Client: This site is largely water-shy side chains and strand edges with exposed backbone groups. How does a binder cover the first while hydrogen-bonding to the second?

Consultant: That is the problem posed by this ATP-binding cassette domain-containing protein from Rhodoferax. Every structure and outcome here is computed, not measured.

Client: The target sequence is MQGEESSGKTSLLRLLDGTLVADGGSLQVAGVHWHQDPQRYRAQVFRTDPSSELPLQLTALQWLDEVRLRYPAFDAAGVAAWIERLSLREHQNKPMYMLSTGSRRKVWLVAAFASGAALTLLDQPFAALDQASIMAACDLLRDAARQGDRAWVIADYAAPAGLALAQTITLD

The starting minibinder, 71 residues long, is MLREVELKRRDGDDFDAVIIALAPSPEAMAELVRLLAEAFKELLRRDGRVLDVTGDFDPETGRARFRIRRR

Predicted starting complex, target first:
Amino acid sequence: MQGEESSGKTSLLRLLDGTLVADGGSLQVAGVHWHQDPQRYRAQVFRTDPSSELPLQLTALQWLDEVRLRYPAFDAAGVAAWIERLSLREHQNKPMYMLSTGSRRKVWLVAAFASGAALTLLDQPFAALDQASIMAACDLLRDAARQGDRAWVIADYAAPAGLALAQTITLD
Amino acid sequence: MLREVELKRRDGDDFDAVIIALAPSPEAMAELVRLLAEAFKELLRRDGRVLDVTGDFDPETGRARFRIRRR
Repeated sequence: MQGEESSGKTSLLRLLDGTLVADGGSLQVAGVHWHQDPQRYRAQVFRTDPSSELPLQLTALQWLDEVRLRYPAFDAAGVAAWIERLSLREHQNKPMYMLSTGSRRKVWLVAAFASGAALTLLDQPFAALDQASIMAACDLLRDAARQGDRAWVIADYAAPAGLALAQTITLD
Repeated sequence: MLREVELKRRDGDDFDAVIIALAPSPEAMAELVRLLAEAFKELLRRDGRVLDVTGDFDPETGRARFRIRRR
């Protein structure tokens, strides 16, 4: 029962991953219904939380191993390539508290790609990234979205130039 | 298939945010849009001002639409 200090976009993502409990919703991901099997539902959804203090004492590789233990579809074979593409090779064995804000966010992106989750939720994934890293992240997202059966939701204050917006929808 | 949806509130800015939805097929996108509508309904219902939110995705046009019903 933690109070919400975050924006409405973060609360939306927490409803989607089942962290905020819906009263009577029909949340379903990959055929798994939240109310019928909340444990299996959570295994279908990965949400980045770069403000979390939980992994700060872990290295990026140790944190990725924690993710591997929780996500059955974890793609260990892809980890090295994602680390290289996001320029994290020199940082992967440092405790995460030693990393810049941008590097921490990139570690969370590697975890998101590697998780293999049917639904992946990215909360401000481009914040504090330089332009080259934003472009790499967008390329990786486009590649991931074309493949398999994974869906993605990105919540931010603005779309990066590397992801073209189709339209704005105003909620009435 | 890459679909991008930007969501903004007309009268308030609790949801002045961009939501980008990416799904591998029109069927997966339709499911994602329905899931987003359910989450919006629950979030907005907690504030007590919204009765229902529905969402649909039209694979012919590639457009998603969210409708809010208020008291």

Consultant: Each step mutates the binder and is compared with the incumbent, the best design so far.

Client: Binder L32, in the helix, rests on target V153. In what direction, if any, would L32->M move binding?

Consultant: Downward, by prediction. Methionine keeps V153 and adds target L119 and A151, but leucine's compact, branched shape may fit better than a flexible chain.

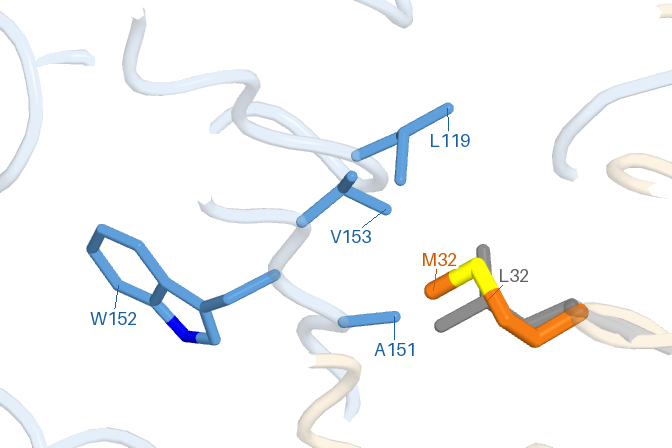
L32->M near target L119, A151 and V153, with the old side chain gray, the new orange and target residues blue. Dashes in these pictures mark polar contacts in a single prediction; a bond that most other predictions lack is treated as absent in the text.

Client: Binder L22 touches target A145, W152 and I154, while binder L43 touches target G8, S11, L12 and L15. Imagine a version with L22->Y and L43->F. How would its affinity compare?

Consultant: Predicted affinity is far lower. Tyrosine loses I154, and phenylalanine keeps only G8. The rings may fit poorly where leucines sat, though either could be responsible.

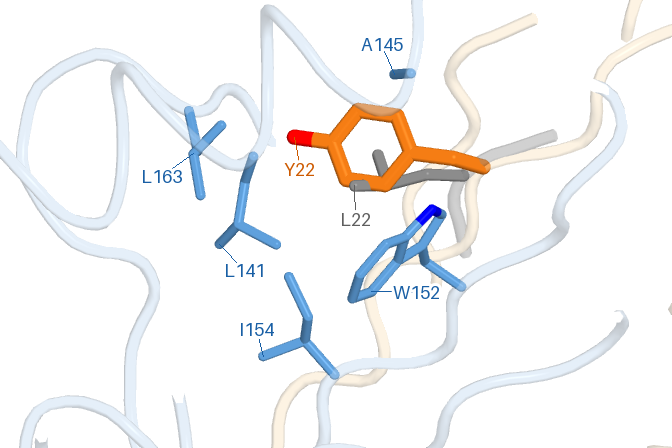
L22->Y beside target A145, W152 and I154.

Client: Binder L32 meets target V153, and binder F40 meets target L12. Is L32->M with F40->K bad news for binding?

Consultant: Yes, modelled binding suffers badly. Methionine touches A151 and V153, lysine hardly reaches L12, and binder E6 loses hydrogen bonds to target Q167 and T168. The drop exceeds that of L32->M alone, suggesting that a charge is unwelcome against L12.

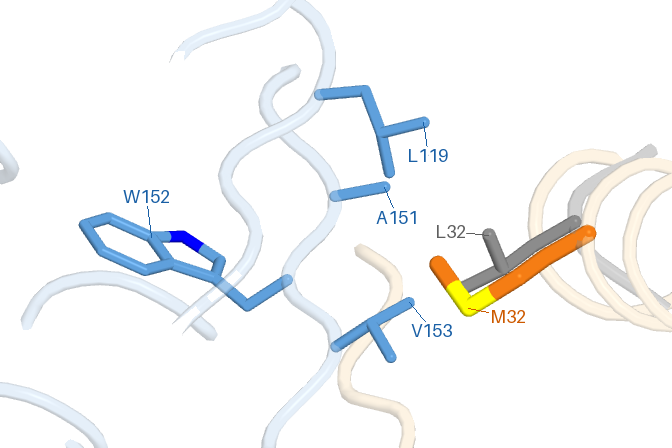
L32->M with target L119, A151, W152 and V153.

Client: Binder F15 lies against target G8, and binder L43 covers target G8, S11, L12 and L15. Could F15->Y with L43->R boost binding?

Consultant: No, the pair is predicted to reduce it. Tyrosine makes no lasting contact, and arginine retains only G8. Uncovering the target's leucines may be costly, but the mutations aren't separated.

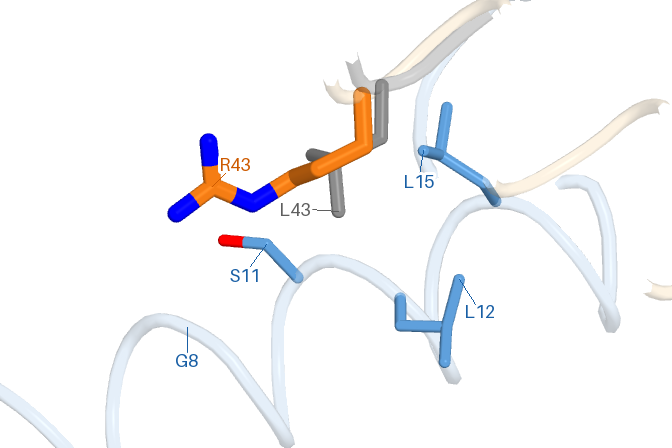
L43->R by target G8, S11, L12 and L15.

Client: Binder D16 grazes target Y157, and binder A39 touches target L16. Do D16->R and A39->I disrupt association?

Consultant: Yes, association is computed to weaken. Arginine still only grazes Y157, while isoleucine reaches target L12, L15 and L16. Those added contacts don't explain the loss; crowding or the charge reversal might.

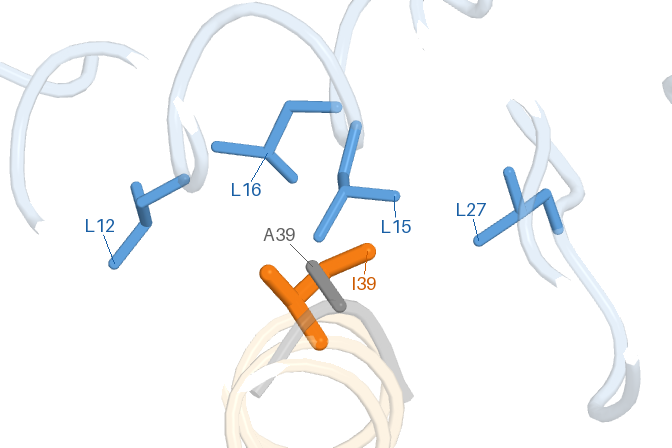
A39->I facing target L12, L15 and L16.

Client: Binder R10 touches target T170 and forms a salt bridge with target D172; binder L32 sits on target V153. True or false: R10->K with L32->F makes a weaker binder.

Consultant: True, far weaker in the prediction. Lysine loses the salt bridge and scarcely meets T170, while phenylalanine still touches only V153. The lost charge pairing, the ring's bulk, or both could matter.

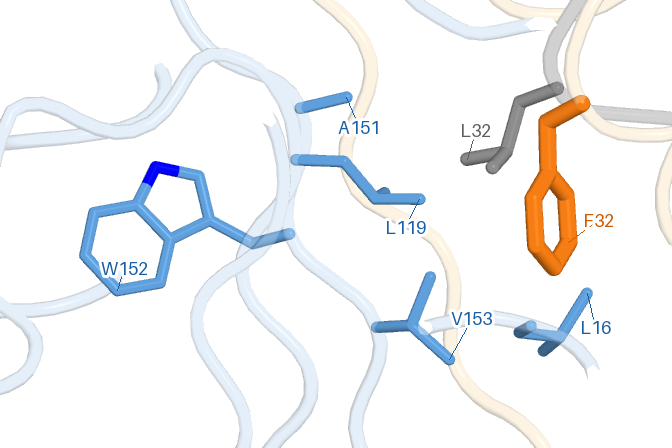
L32->F near target L119, A151 and V153.

Client: Binder E4 touches target L163, A164 and L165, and hydrogen-bonds to the backbone of A164 through A166. Binder E42 touches target L15 and A22 and bonds to the D23 backbone. Which way would E4->A with E42->Q move binding?

Consultant: Predicted binding stays about level, so the starting design remains the incumbent. Alanine touches L165 and pairs backbones with target Q167, while glutamine keeps glutamate's contacts. The mutations could be neutral or could cancel.

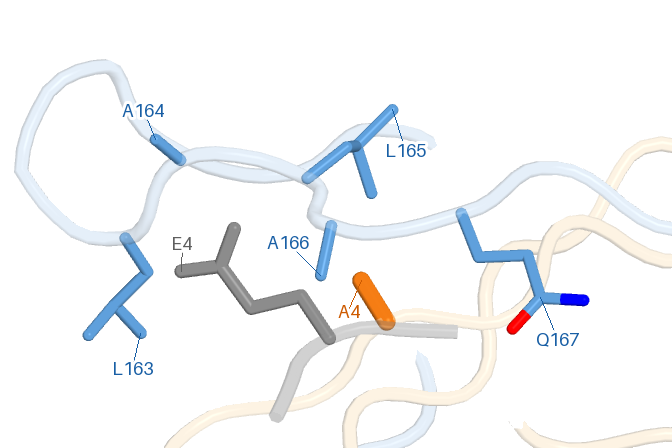
E4->A along target L163 to Q167.

Client: Imagine only E4->A, replacing the glutamate that lies along target L163 to A166. How would affinity compare?

Consultant: Predicted affinity is higher, and this becomes the incumbent. Alanine touches L165 and makes backbone hydrogen bonds with target A166 and Q167. A small, uncharged residue probably lets the strands pair more closely. By comparison, E42->Q seems to have offset this gain in the previous step.

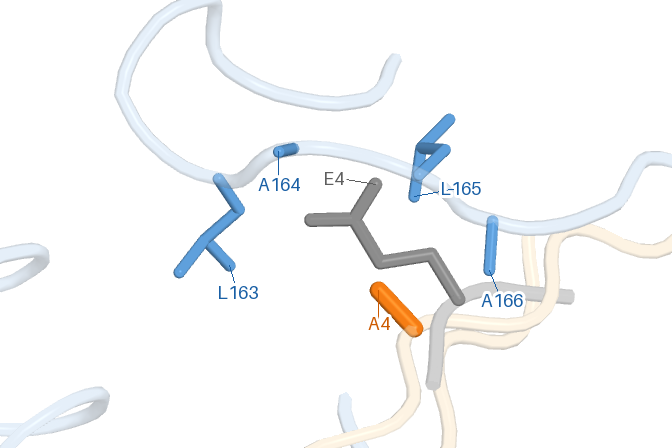
E4->A beside target L163, A164, L165 and A166.

Client: Binder D16 brushes target Y157, and binder L22 now contacts target L141, A145 and W152. Is D16->Q with L22->Y bad news?

Consultant: Yes, expected binding falls sharply. Glutamine merely brushes target D156 and Y157, and tyrosine loses L141 while keeping the backbone bond to W152. Both designs with Y22 fare very poorly, suggesting a space better suited to leucine, though neither isolates it.

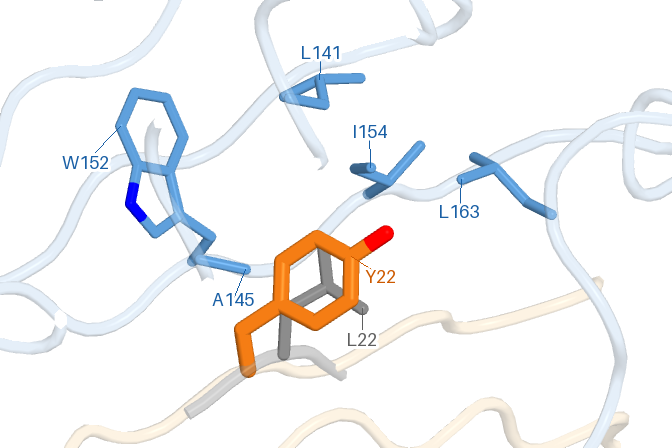
L22->Y among target L141, A145 and W152.

Client: Binder D13, in a loop, has no lasting target contact. Could D13->S boost binding?

Consultant: No, modelled binding stays about level, and it isn't kept. Serine makes no lasting contact either, which probably explains the indifference.

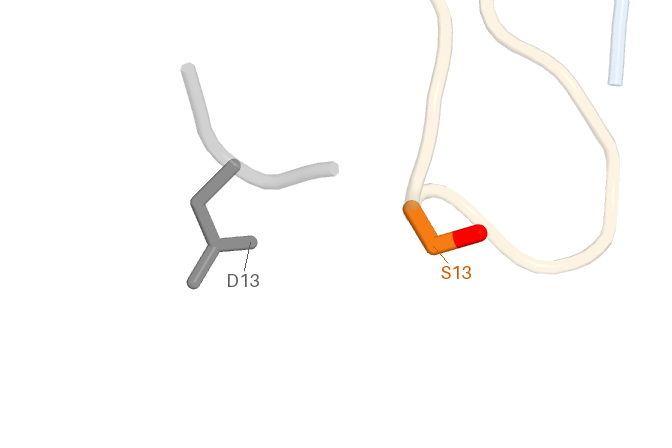
D13->S, with the old binder laid onto the new pose and no target residue close enough to draw.

Client: Binder V5 touches target I169, and binder A17 barely reaches target D156. Do V5->Y and A17->F disrupt association?

Consultant: No, predicted association improves, and both enter the incumbent. Tyrosine spans target Q167 and I169, while phenylalanine lies against target K9, L12 and Y157. The rings plausibly cover surface that the small residues left open, though their shares are unknown.

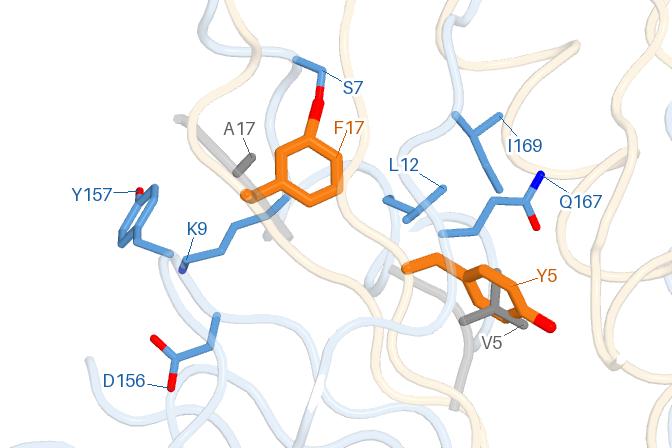
A17->F and V5->Y with target K9, L12, Y157, Q167 and I169.

Client: Binder L32 still rests on target V153. True or false: L32->Y weakens binding.

Consultant: True, and the predicted loss is large. Tyrosine touches target L119 and A151 instead, and binder L36 also loses V153. Together with the methionine and phenylalanine results, this suggests a spot shaped for leucine.

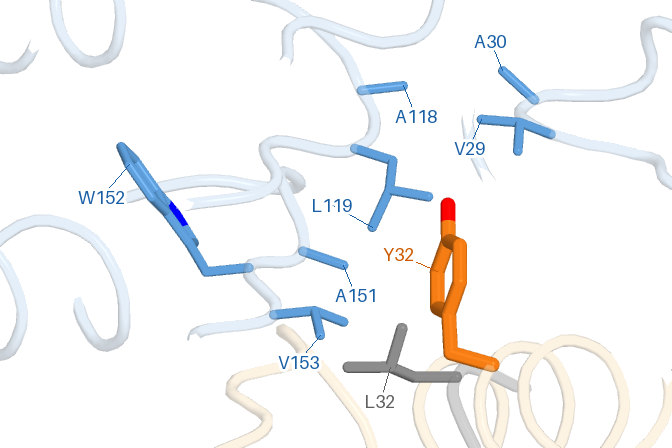
L32->Y near target L119, A151 and V153.

Client: Binder F17 contacts target K9, L12 and Y157. Where would F17->K move binding?

Consultant: Downward, in the model. Lysine keeps K9 and Y157 and reaches target D156, but loses L12. Nearness to an acid apparently doesn't repay the lost hydrophobic cover.

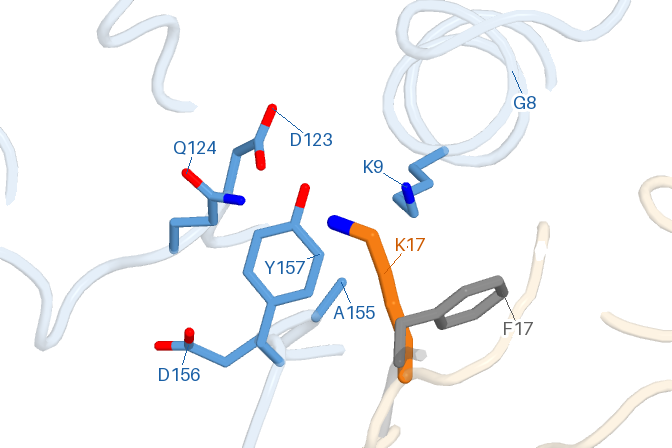
F17->K beside target K9, D156 and Y157.

Client: Binder L7 touches target I169, and binder E42 touches target L15 and A22. Imagine L7->I with E42->Q. How would affinity compare?

Consultant: Computed affinity is higher, making this the incumbent. Isoleucine contacts target I169 and L171, while glutamine keeps only L15. Isoleucine's branching suits a strand, and E42->Q didn't help earlier, but the background has changed, so neither can take the credit.

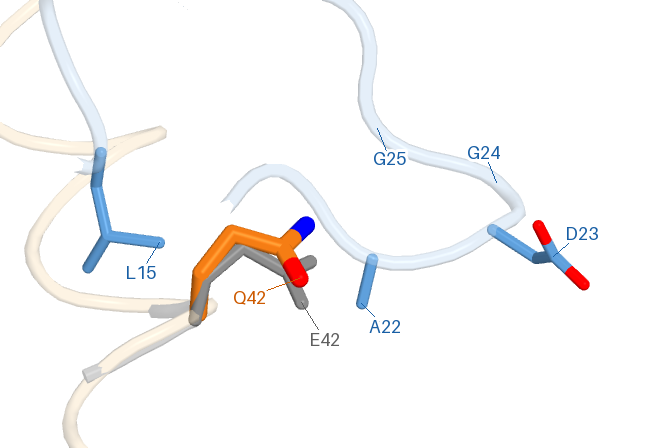
E42->Q near target L15, A22 and D23.

Client: Binder E38 touches target S26 and L27, hydrogen-bonding to the side chain and backbone of S26. Is E38->D bad news?

Consultant: No, it's predicted to be about neutral, and the incumbent stands. The shorter aspartate loses L27 but preserves the bonds to S26, which may be what matters.

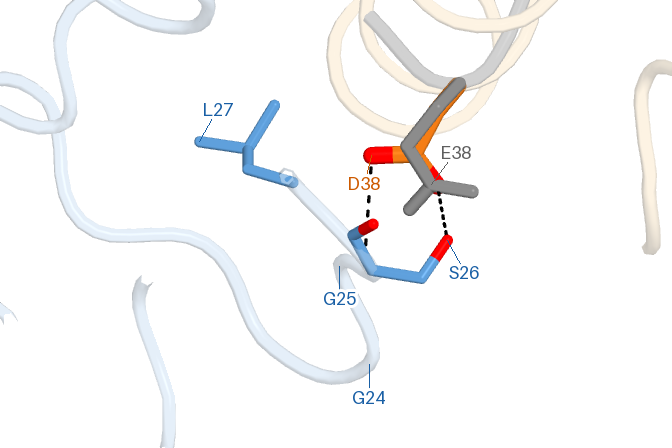
E38->D next to target S26 and L27.

Client: Which design comes out best?

Consultant: The one carrying E4->A, V5->Y, L7->I, A17->F and E42->Q. It is predicted to bind far better than the start, with a confidently modelled interface. Its sequence is MLRAYEIKRRDGDDFDFVIIALAPSPEAMAELVRLLAEAFKQLLRRDGRVLDVTGDFDPETGRARFRIRRR

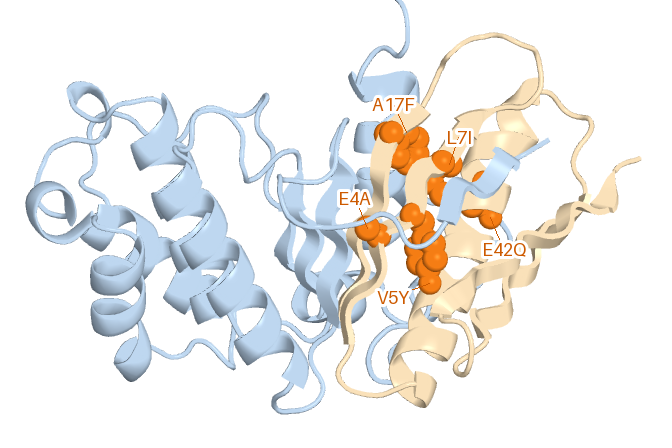
The final complex, with the target pale blue, the binder pale orange and side chains that differ from the start as orange spheres.

Client: So what does this target want from a binder?

Consultant: The predictions favor two paired strands with hydrophobic packing around them. Binder residues 4, 6, 8 and 10 bond to the target backbone from A166 to L171, while binder 18, 20 and 22 pair with target D156, I154 and W152.

On the binder, they favor alanine at 4 and, as a pair, aromatic rings at 5 and 17. Isoleucine at 7 with glutamine at 42 also does well. Leucine is preferred at 32, against target V153. Less certainly, so are leucines at 22 and 43, phenylalanine at 40, alanine at 39 and arginine at 10. Position 13 tolerates serine, and 38 takes either acid.

They disfavor methionine or rings at 32, probably tyrosine at 22, and positive charges replacing the hydrophobic residues that cover target L12. Extra contacts alone are no guarantee of better predicted binding.